Nanobody mutations at an alanine-rich site on YloU

This site posed the problem of gripping a surface with few prominent side chains. An alanine-rich helix ran into a short loop and a strand, offering mostly methyl groups and backbone atoms, with leucines and charged residues nearby. The target was the alkaline shock family protein YloU from Pseudonocardia, possibly a single domain of it, and the binder was a nanobody. All structures and outcomes described here were computed, not measured, with each predicted complex judged at its interface.

Target sequence: MPDVPDRAADVAAAVLAHPDIARLDGGPFGTVASYRPGRRRLLGVRIGAGDEPVELAVVVRLGTPLPQLAEELGAVVRGVLGPVPVEVTFSDVVSAPGPAAARPGGDRPDP

Starting nanobody: QVQLVESGGGLVQAGGSLRLSCAASGSSFRILLMGWYRQAPGKQREVVATSTSGGTTNYADSVKGRFTISRDNDKNTVDLQMNNLKPEDTADYYCRASVEIDDEAFTAYWGQGTQVTVSS

Structure prediction before any mutation:
């Protein structure tokens, strides 16, 4: 029974549902993160105070043009949190979309 | 690492039904969301249905009322019951899991896919 709403985890789950997102990361300086009970970090989502933008840092599969993807991810975040500004950092771009190559030789998440 | 194995695809006539199943295995992970995605030849991959560990479901508009996603958190499985299948449902269907690894990393894994062909 969670006693604290975990909005950052809700955002992360929604962002990861987008098929062009391979993973979340902390951005170039490791600063895009939320802190959870017990010293746990959630990399890739930072929900700021007041009117500060929500920050995302993501590793993406090559496919959708990045400006379009940023708009799509902004809409995803606002679907979870309501009308907030969203800043998206694309930390890396990885090879072609996954399961078209999911048969032998396909792309897969880095261990 | 997380591995996903899909099963249940095949050839079925329009109006028929299929049930897809996906099982996740591996170590040191917690699944936040599992779902089914599909890709028809020459098209982009699209979400079909997703389910969170808390039981929240989402469906693409094109499958609402015909497909039902169900999840077993104890077995780390997700099933997709597909009823009243139409030829436009023909695609490769992929299981995907969004996971938390070691309380720090959030990433997604894909299965290898299972083919569904709906003949008219």
């Amino acid at each position: 029974m969670p006693d604290v709403p975990d909005r950052a985890a809700d955002v992360a789950a929604a962002v990861l549902a987008h098929p062009d997102i391979a993973r979340l990361d902390g951005g170039p300086f490791g600063t895009v993160a939320s802190y959870r009970p017990g010293r746990r970090r959630l990399l890739g989502v930072r929900i700021g105070a007041g009117d500060e933008p929500v920050e995302l840092a993501v590793v993406v599969r090559l496919g959708t043009p990045l400006p379009q993807l940023a708009e799509e991810l902004g809409a995803v975040v606002r679907g979870v949190l309501g009308p907030v500004p969203v800043e998206v950092t694309f930390s890396d771009v990885v090879s072609a979309p996954g399961p078209a190559a999911a048969r032998p030789g396909g792309d897969r998440p880095d261990p | 690492q997380v591995q996903l194995v899909e099963s249940g695809g095949g050839l079925v006539q329009a109006g028929g039904s299929l049930r897809l199943s996906c099982a996740a295995s591996g170590s040191s992970f917690r699944i936040l969301l599992m779902g089914w995605y599909r890709q028809a030849p020459g098209k982009q991959r699209e979400v079909v249905a997703t389910s969170t560990s808390g039981g929240t479901t989402n469906y693409a508009d094109s499958v609402k009322g015909r497909f039902t996603i169900s999840r077993d958190n104890d077995k780390n499985t997700v099933d997709l019951q597909m009823n009243n299948l139409k030829p436009e449902d023909t695609a490769d269907y992929y299981c995907r899991a969004s996971v938390e690894i070691d309380d720090e990393a959030f990433t997604a894994y894909w299965g290898q896919g299972t083919q569904v062909t709906v003949s008219s």

Residues are numbered sequentially along each chain, without an antibody numbering scheme. Every mutation was in the binder, and each variant was made from, and compared with, the best design so far.

1. The first variant was p.Asp103Gly + p.Phe106Tyr, both in CDR3. Asp103 had formed a salt bridge with target Arg40, while Phe106 lay against target Ala12, Leu16, Leu24 and Leu42 and shared a backbone hydrogen bond with Leu24. The calculation favored the pair, and both were carried forward. Tyr106 kept the phenylalanine's contacts, whereas Gly103 only grazed target Arg40 and Arg41. Binder Asp102 gained a hydrogen bond to the Arg40 backbone, and binder Glu100 lost its salt bridge to target Arg36. Glycine may have let the loop settle differently, but neither mutation could be credited separately.

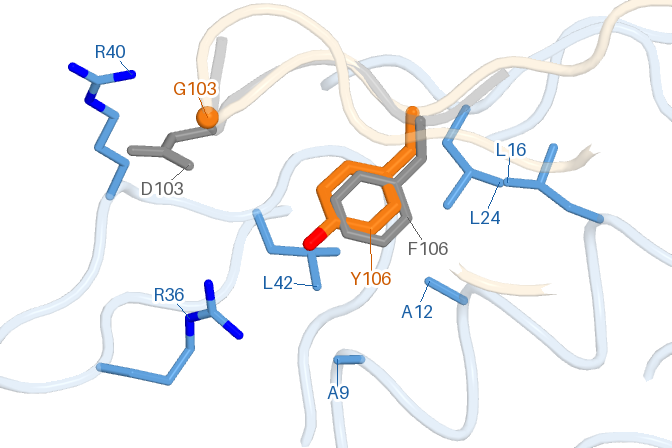
The p.Phe106Tyr + p.Asp103Gly sites are shown near target Ala12, Leu16, Leu24, Arg40 and Leu42, with old side chains in gray, new ones in orange and target residues in blue. Here and below, any dashes link polar atoms that lie close in one sampled model; the text goes by what most predictions agree on, which may be fewer bonds.

2. In p.Arg96Pro + p.Thr107Phe, two polar CDR3 residues were replaced. Arg96 had hydrogen-bonded to the backbone of target Leu16, His18 and Ile21 and touched Pro19, and Thr107 had bonded to the backbone of target Ala22. Predicted affinity fell sharply. The complex could not be modelled reliably. Neither new side chain could donate a hydrogen bond, and proline also restricts the backbone, so either mutation might have been responsible.

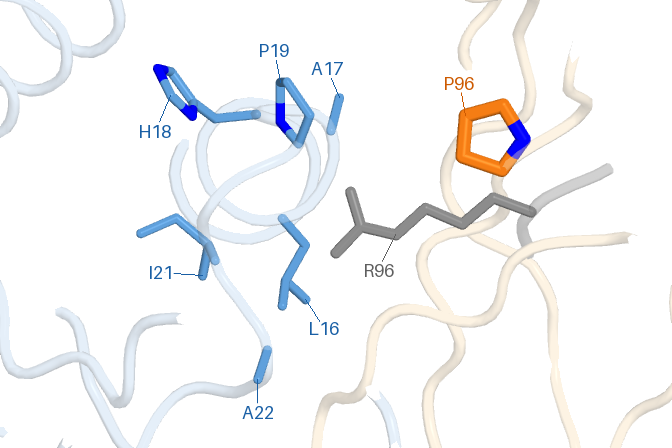
The p.Arg96Pro site is shown with target Leu16, Ala17, His18, Pro19, Ile21 and Ala22.

3. Next came p.Thr50Trp + p.Ile101Pro. Thr50 in CDR2 had only just reached target Ala17, and Ile101 in CDR3 had no lasting target contact. Predicted binding improved, making this the best design so far. Trp50 rested on Ala17, while Pro101 stayed clear of the target. The binder shifted, giving up its Asp102 bond to target Arg40 and its Tyr106 contacts with target Ala12 and Leu24. A broad indole ring plausibly covered the low alanine surface better than threonine, although proline may also have helped by stiffening the loop.

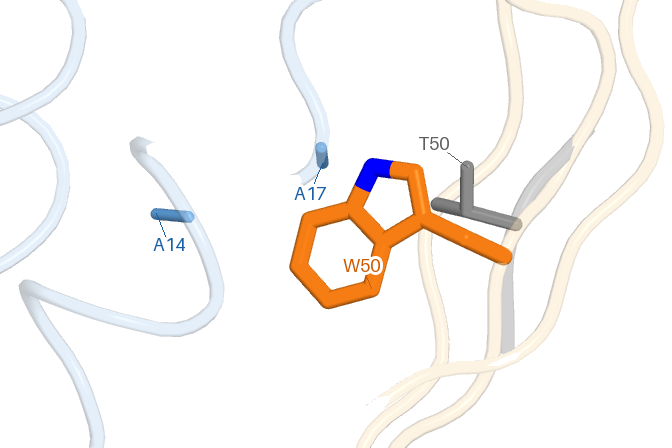
The p.Thr50Trp site is shown beside target Ala14 and Ala17.

4. The single mutation p.Ser98Ala removed a hydroxyl from a CDR3 residue lying against target Leu16. It was predicted to weaken binding and was set aside. Ala98 still touched Leu16, but the binder sat differently. That contact did not explain the loss, since a methyl group would ordinarily suit a leucine neighbor.

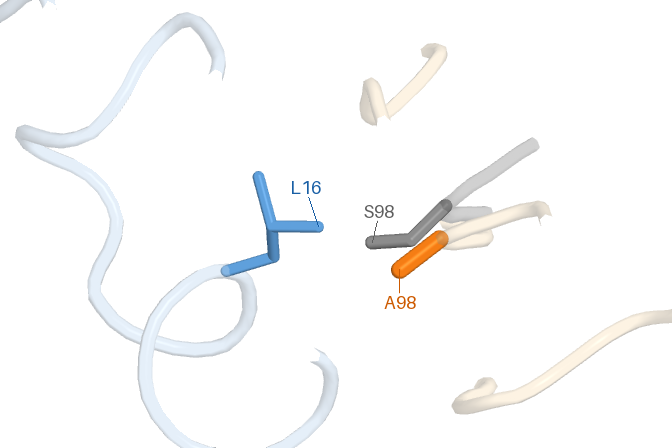
The p.Ser98Ala site is shown next to target Leu16.

5. The variant p.Trp50Thr + p.Ser98Ala changed the residues that lay against target Ala17 and Leu16, respectively. The modelled interface deteriorated greatly. Ala98 kept its contact, but Thr50 scarcely reached Ala17. New polar links, from binder Glu100 and Tyr106 to target Arg36 and from binder Thr107 to the Ala22 backbone, did not compensate. Because the loss exceeded that from p.Ser98Ala alone, the tryptophan appeared to be valuable in its own right.

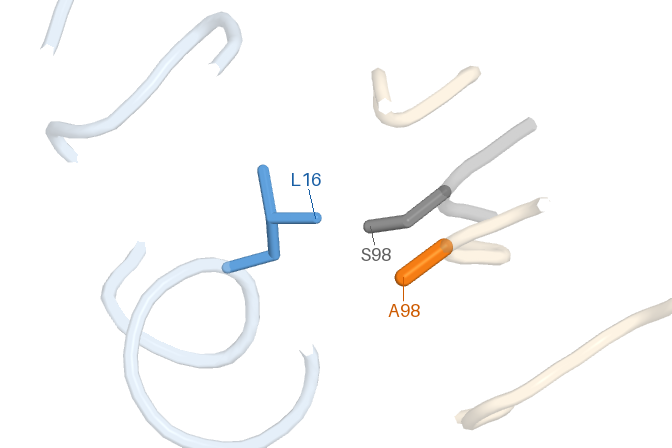
The p.Ser98Ala site of this variant is shown with target Leu16.

6. With p.Thr57Ile, a CDR2 residue that had no persistent target contact became more hydrophobic. Predicted binding was essentially unchanged, and threonine was retained. Ile57 made no lasting contact either, so the added nonpolar surface presumably had nothing to cover.

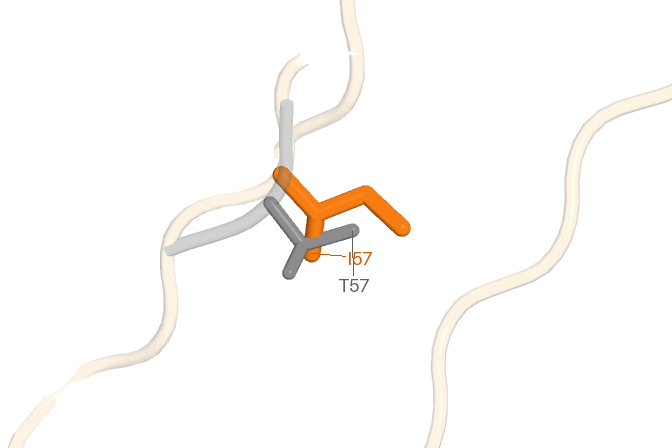
The p.Thr57Ile site is shown, with no target residue near enough to be drawn.

7. The pair p.Leu33Val + p.Gly103Pro altered CDR1 and CDR3. Leu33 had spanned target Ala13 and Ala17, and Gly103 had brushed target Arg40. The calculation strongly disfavored this variant. Val33 reached only Ala13, and Pro103 made no stable contact. The binder moved, so that its Leu32 met target Ala12, its Thr107 left target Arg23, and its Arg45 came near the like-charged target Arg61. A shorter side chain, a more rigid loop and charge repulsion were all possible causes.

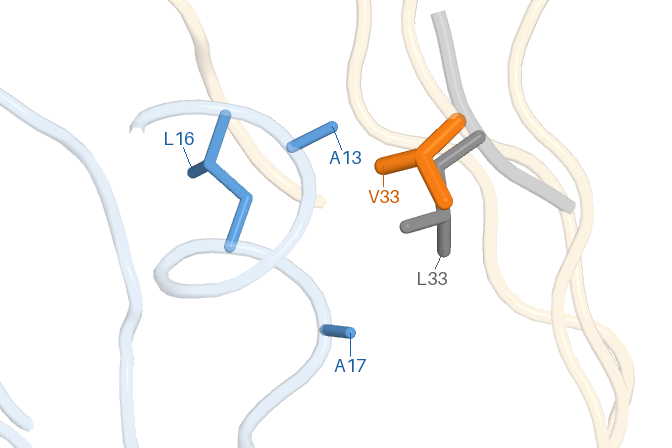
The p.Leu33Val site is shown with target Ala13, Leu16 and Ala17.

8. In p.Tyr106Asn, the mutated residue had lain against target Leu16 and Leu42 and shared a backbone hydrogen bond with Leu24. Predicted binding was severely reduced. No dependable binding geometry emerged. Asparagine could in principle make the same backbone bond, so the likelier cause was the loss of an aromatic ring over the leucine patch.

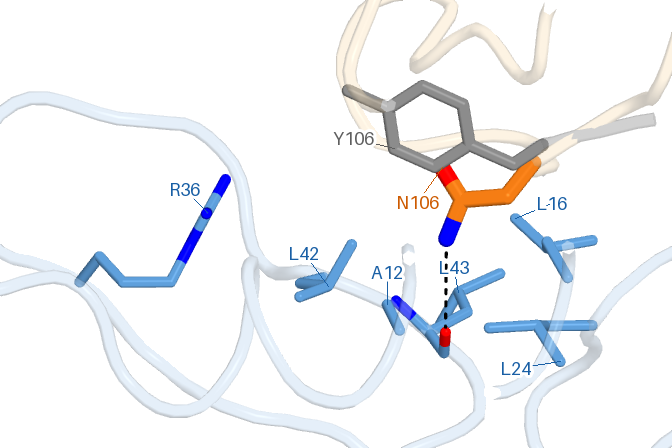
The p.Tyr106Asn site is shown among target Ala12, Leu16, Leu24, Arg36, Leu42 and Leu43.

9. The mutation p.Arg30Lys preserved the charge of a CDR1 residue with no sustained target contact. Predicted affinity dropped steeply. Lys30 also stayed off the target, yet the binder shifted. Its Tyr106 regained target Ala12 and Leu24, while its Thr107 left target Arg23 and its Ala108 lost a backbone hydrogen bond to target Ala22. Loosening along that strand may have been costly, but the contacts did not show why lysine would cause it.

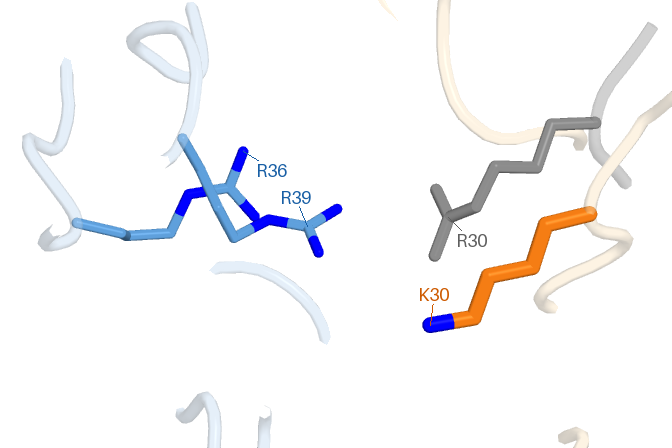
The p.Arg30Lys site is shown with target Arg36 and Arg39.

10. The variant p.Leu32Ile + p.Arg96Ile changed a CDR1 leucine that touched target Ala13 and the arginine bonded to the backbone of target Leu16, His18 and Ile21. It was predicted to weaken binding greatly. Ile32 kept Ala13 and Ile96 met Ala17, but the arginine's hydrogen bonds were gone. In the altered pose, binder Tyr37 and Trp50 both lost Ala17, and new contacts, including a salt bridge from binder Arg45 to target Asp20, did not make up the deficit. Losing the arginine was the likelier cause, though it was not tested alone.

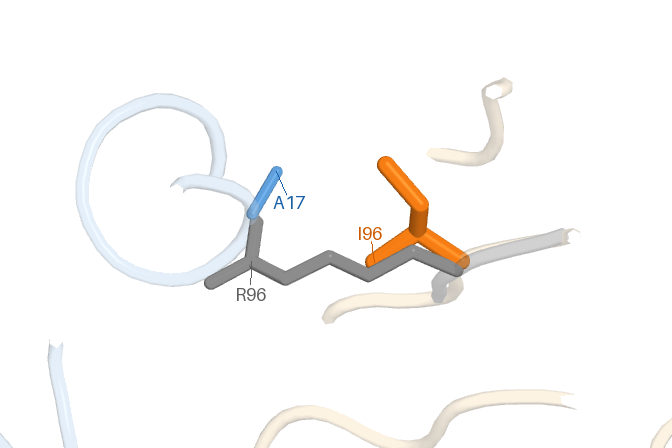
The p.Arg96Ile site is shown near target Ala17, with the old binder superimposed on the new pose.

11. With p.Leu33Arg, a charge replaced the leucine covering target Ala13 and Ala17. The calculation disfavored it heavily. The binder could not be placed with any certainty. Alanine methyl groups offer no partner for a guanidinium group, so burying this long, charged side chain was probably too costly.

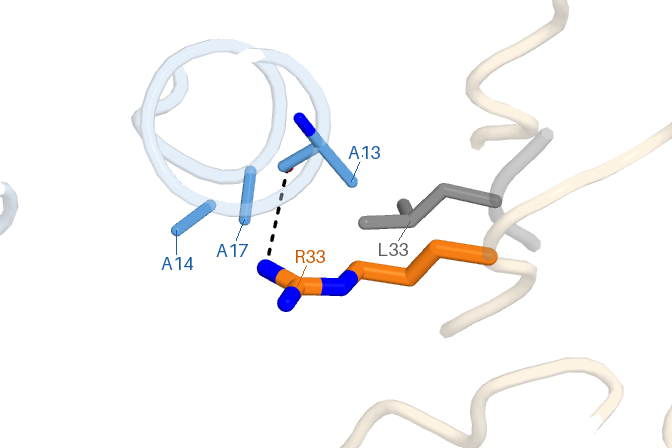
The p.Leu33Arg site is shown facing target Ala13, Ala14 and Ala17.

12. In p.Ser98Ala + p.Glu100Asp, the serine had touched target Leu16, and the CDR3 glutamate had made only glancing contact with target Arg40. Predicted affinity rose, and both mutations were kept. Ala98 stayed on Leu16, and Asp100 formed a salt bridge with Arg40. Binder Leu32 also gained target Ala12, and binder Arg96 gained Pro19. Since p.Ser98Ala alone had been disfavored, the benefit seemed to depend on aspartate, whose shorter side chain may have suited this loop better.

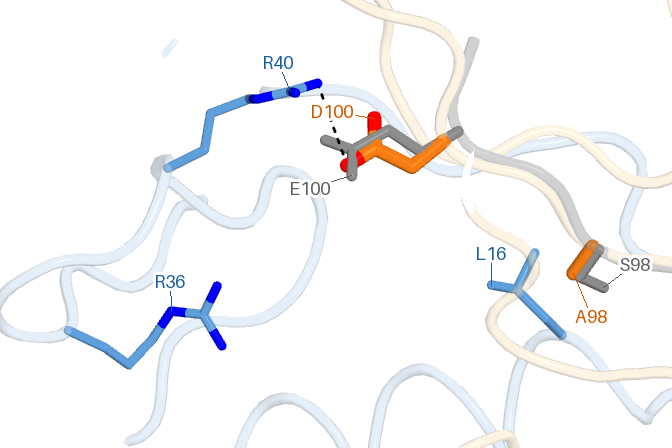
The p.Glu100Asp + p.Ser98Ala sites are shown with target Leu16, Arg36 and Arg40.

13. The pair p.Asp100Glu + p.Thr107His lengthened the acid paired with target Arg40 and replaced the threonine lying against target Arg23. The modelled interface deteriorated markedly. Glu100 had no lasting contact, His107 still touched Arg23, and binder Tyr106 picked up target Ala12 and Leu24. The result fitted a preference for aspartate at position 100, although the bulkier histidine may have shared the blame.

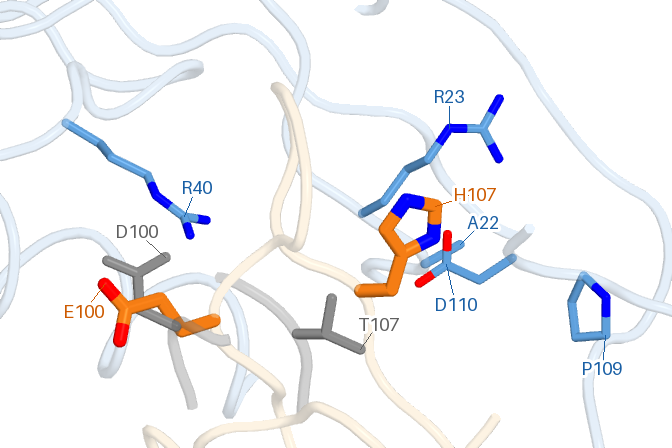
The p.Thr107His + p.Asp100Glu sites are shown with target Ala22, Arg23 and Arg40.

14. The mutation p.Gly54Ser added a small side chain at a CDR2 position with no regular target contact. It was predicted to strengthen binding and was carried forward. Ser54 only skimmed target Asp10, and the salt bridge from binder Asp100 to target Arg40 disappeared. Serine may have steadied CDR2, but the contacts gave no clear explanation. The bridge itself was apparently dispensable.

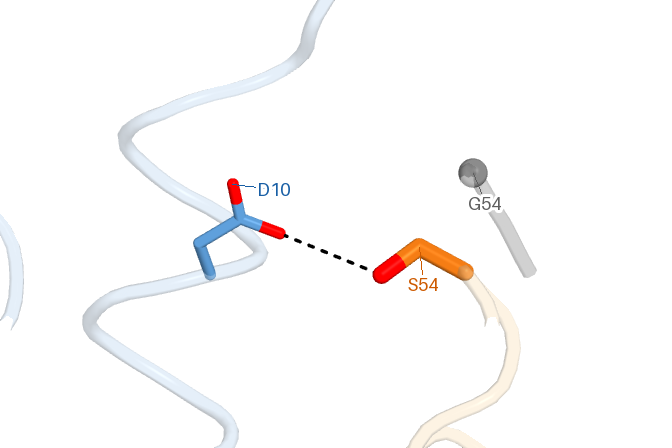
The p.Gly54Ser site is shown near target Asp10.

15. With p.Ala105Val, a CDR3 residue resting on target Leu43 was enlarged. Predicted binding was much reduced. Val105 touched target Arg23 in place of Leu43. The branched side chain may not have fitted where the methyl group had, costing a well-matched nonpolar contact.

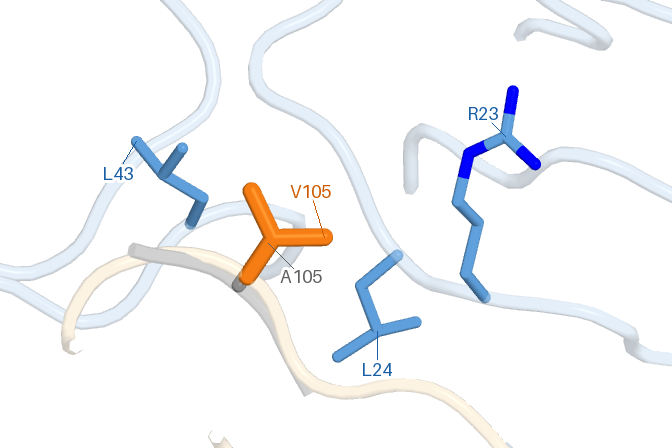
The p.Ala105Val site is shown with target Arg23, Leu24 and Leu43.

16. In p.Leu33Tyr + p.Arg96Glu, the leucine had touched target Ala17, and the arginine had bonded to the backbone of target Leu16, His18, Pro19 and Ile21. Predicted affinity fell a long way. The calculation gave no trustworthy complex. Glutamate would be expected to repel the carbonyl oxygens that arginine had probably engaged, and tyrosine may have crowded the helix, but their effects could not be separated.

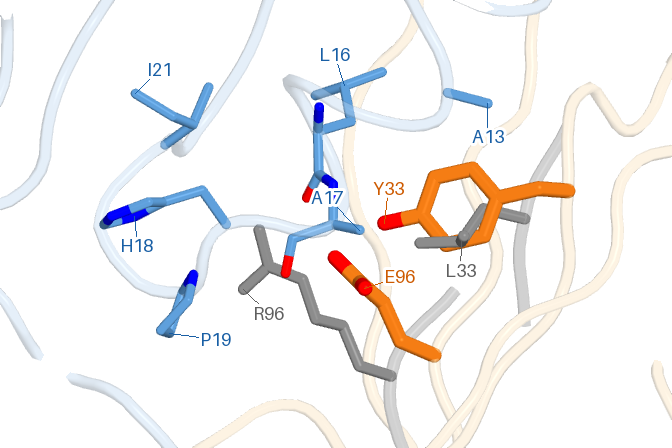
The p.Arg96Glu + p.Leu33Tyr sites are shown with target Ala13, Leu16, Ala17, His18, Pro19 and Ile21.

17. The variant p.Leu32Phe + p.Gly103Ser enlarged a residue lying on target Ala12 and Ala13 and another that grazed target Arg40. The calculation disfavored it. Phe32 additionally reached target Leu16, while Ser103 remained marginal. Binder Trp50 took over target Ala13 from Thr52, binder Arg96 exchanged its hold on target Pro19 for a bond to the Ala17 backbone, and the Asp100 salt bridge returned. The larger ring may have disturbed its neighbors, or the loop may have preferred glycine.

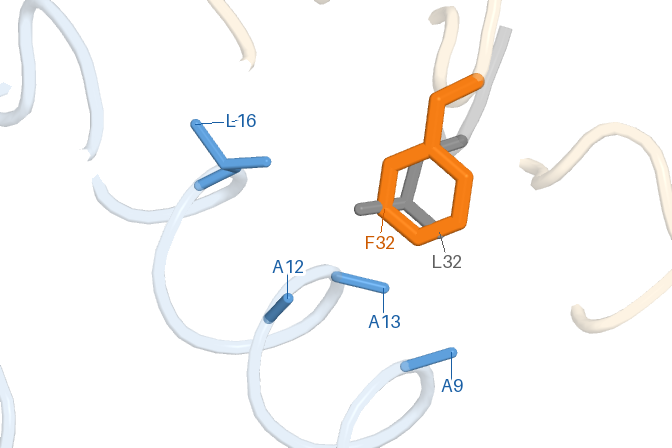
The p.Leu32Phe site is shown with target Ala9, Ala12, Ala13 and Leu16.

The best design overall was variant 14, which carried p.Thr50Trp + p.Gly54Ser + p.Ser98Ala + p.Glu100Asp + p.Ile101Pro + p.Asp103Gly + p.Phe106Tyr. Its predicted binding was far better than that of the starting nanobody, and its interface was modelled with confidence.

Final nanobody: QVQLVESGGGLVQAGGSLRLSCAASGSSFRILLMGWYRQAPGKQREVVAWSTSSGTTNYADSVKGRFTISRDNDKNTVDLQMNNLKPEDTADYYCRAAVDPDGEAYTAYWGQGTQVTVSS

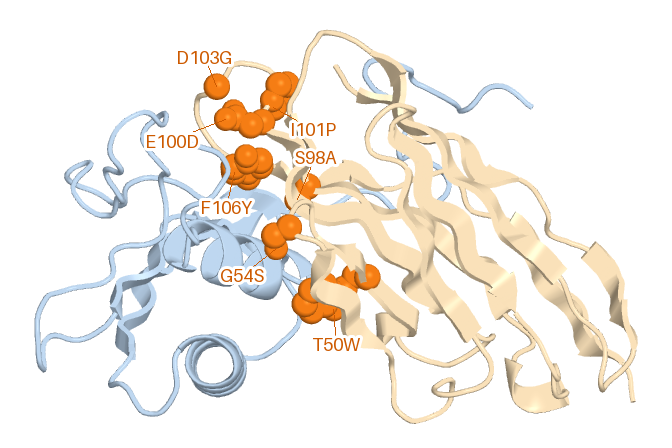
The whole final complex is shown with the target in pale blue, the binder in pale orange and the side chains that differ from the start as orange spheres.

Taken together, the predictions favored nonpolar cover for the target's alanine-rich helix, supplied by binder Leu32, Leu33 and Trp50, and an aromatic ring at binder position 106 over target Leu16 and Leu42. The main polar contacts went to the target's backbone. Binder Arg96 bonded to the end of the helix and the following loop, Tyr37 to Ala17, and Tyr106 and Ala108 to the strand at Leu24 and Ala22. Binder Tyr37 and Trp110 also covered target Pro19, though neither was varied. Small residues suited the remaining CDR3 contacts, with Ala105 against target Leu43 and Ala98 against Leu16, the latter favored only alongside Asp100.

The calculations argued against a charge at binder position 33, a small polar residue at 106, a larger branched one at 105 and, without an evident reason, lysine at 30. Every variant that replaced Arg96 was strongly disfavored, although each carried a second mutation. Salt bridges to the target's flanking arginines were a poor guide to predicted affinity, which seemed to depend more on close nonpolar fit and backbone hydrogen bonds.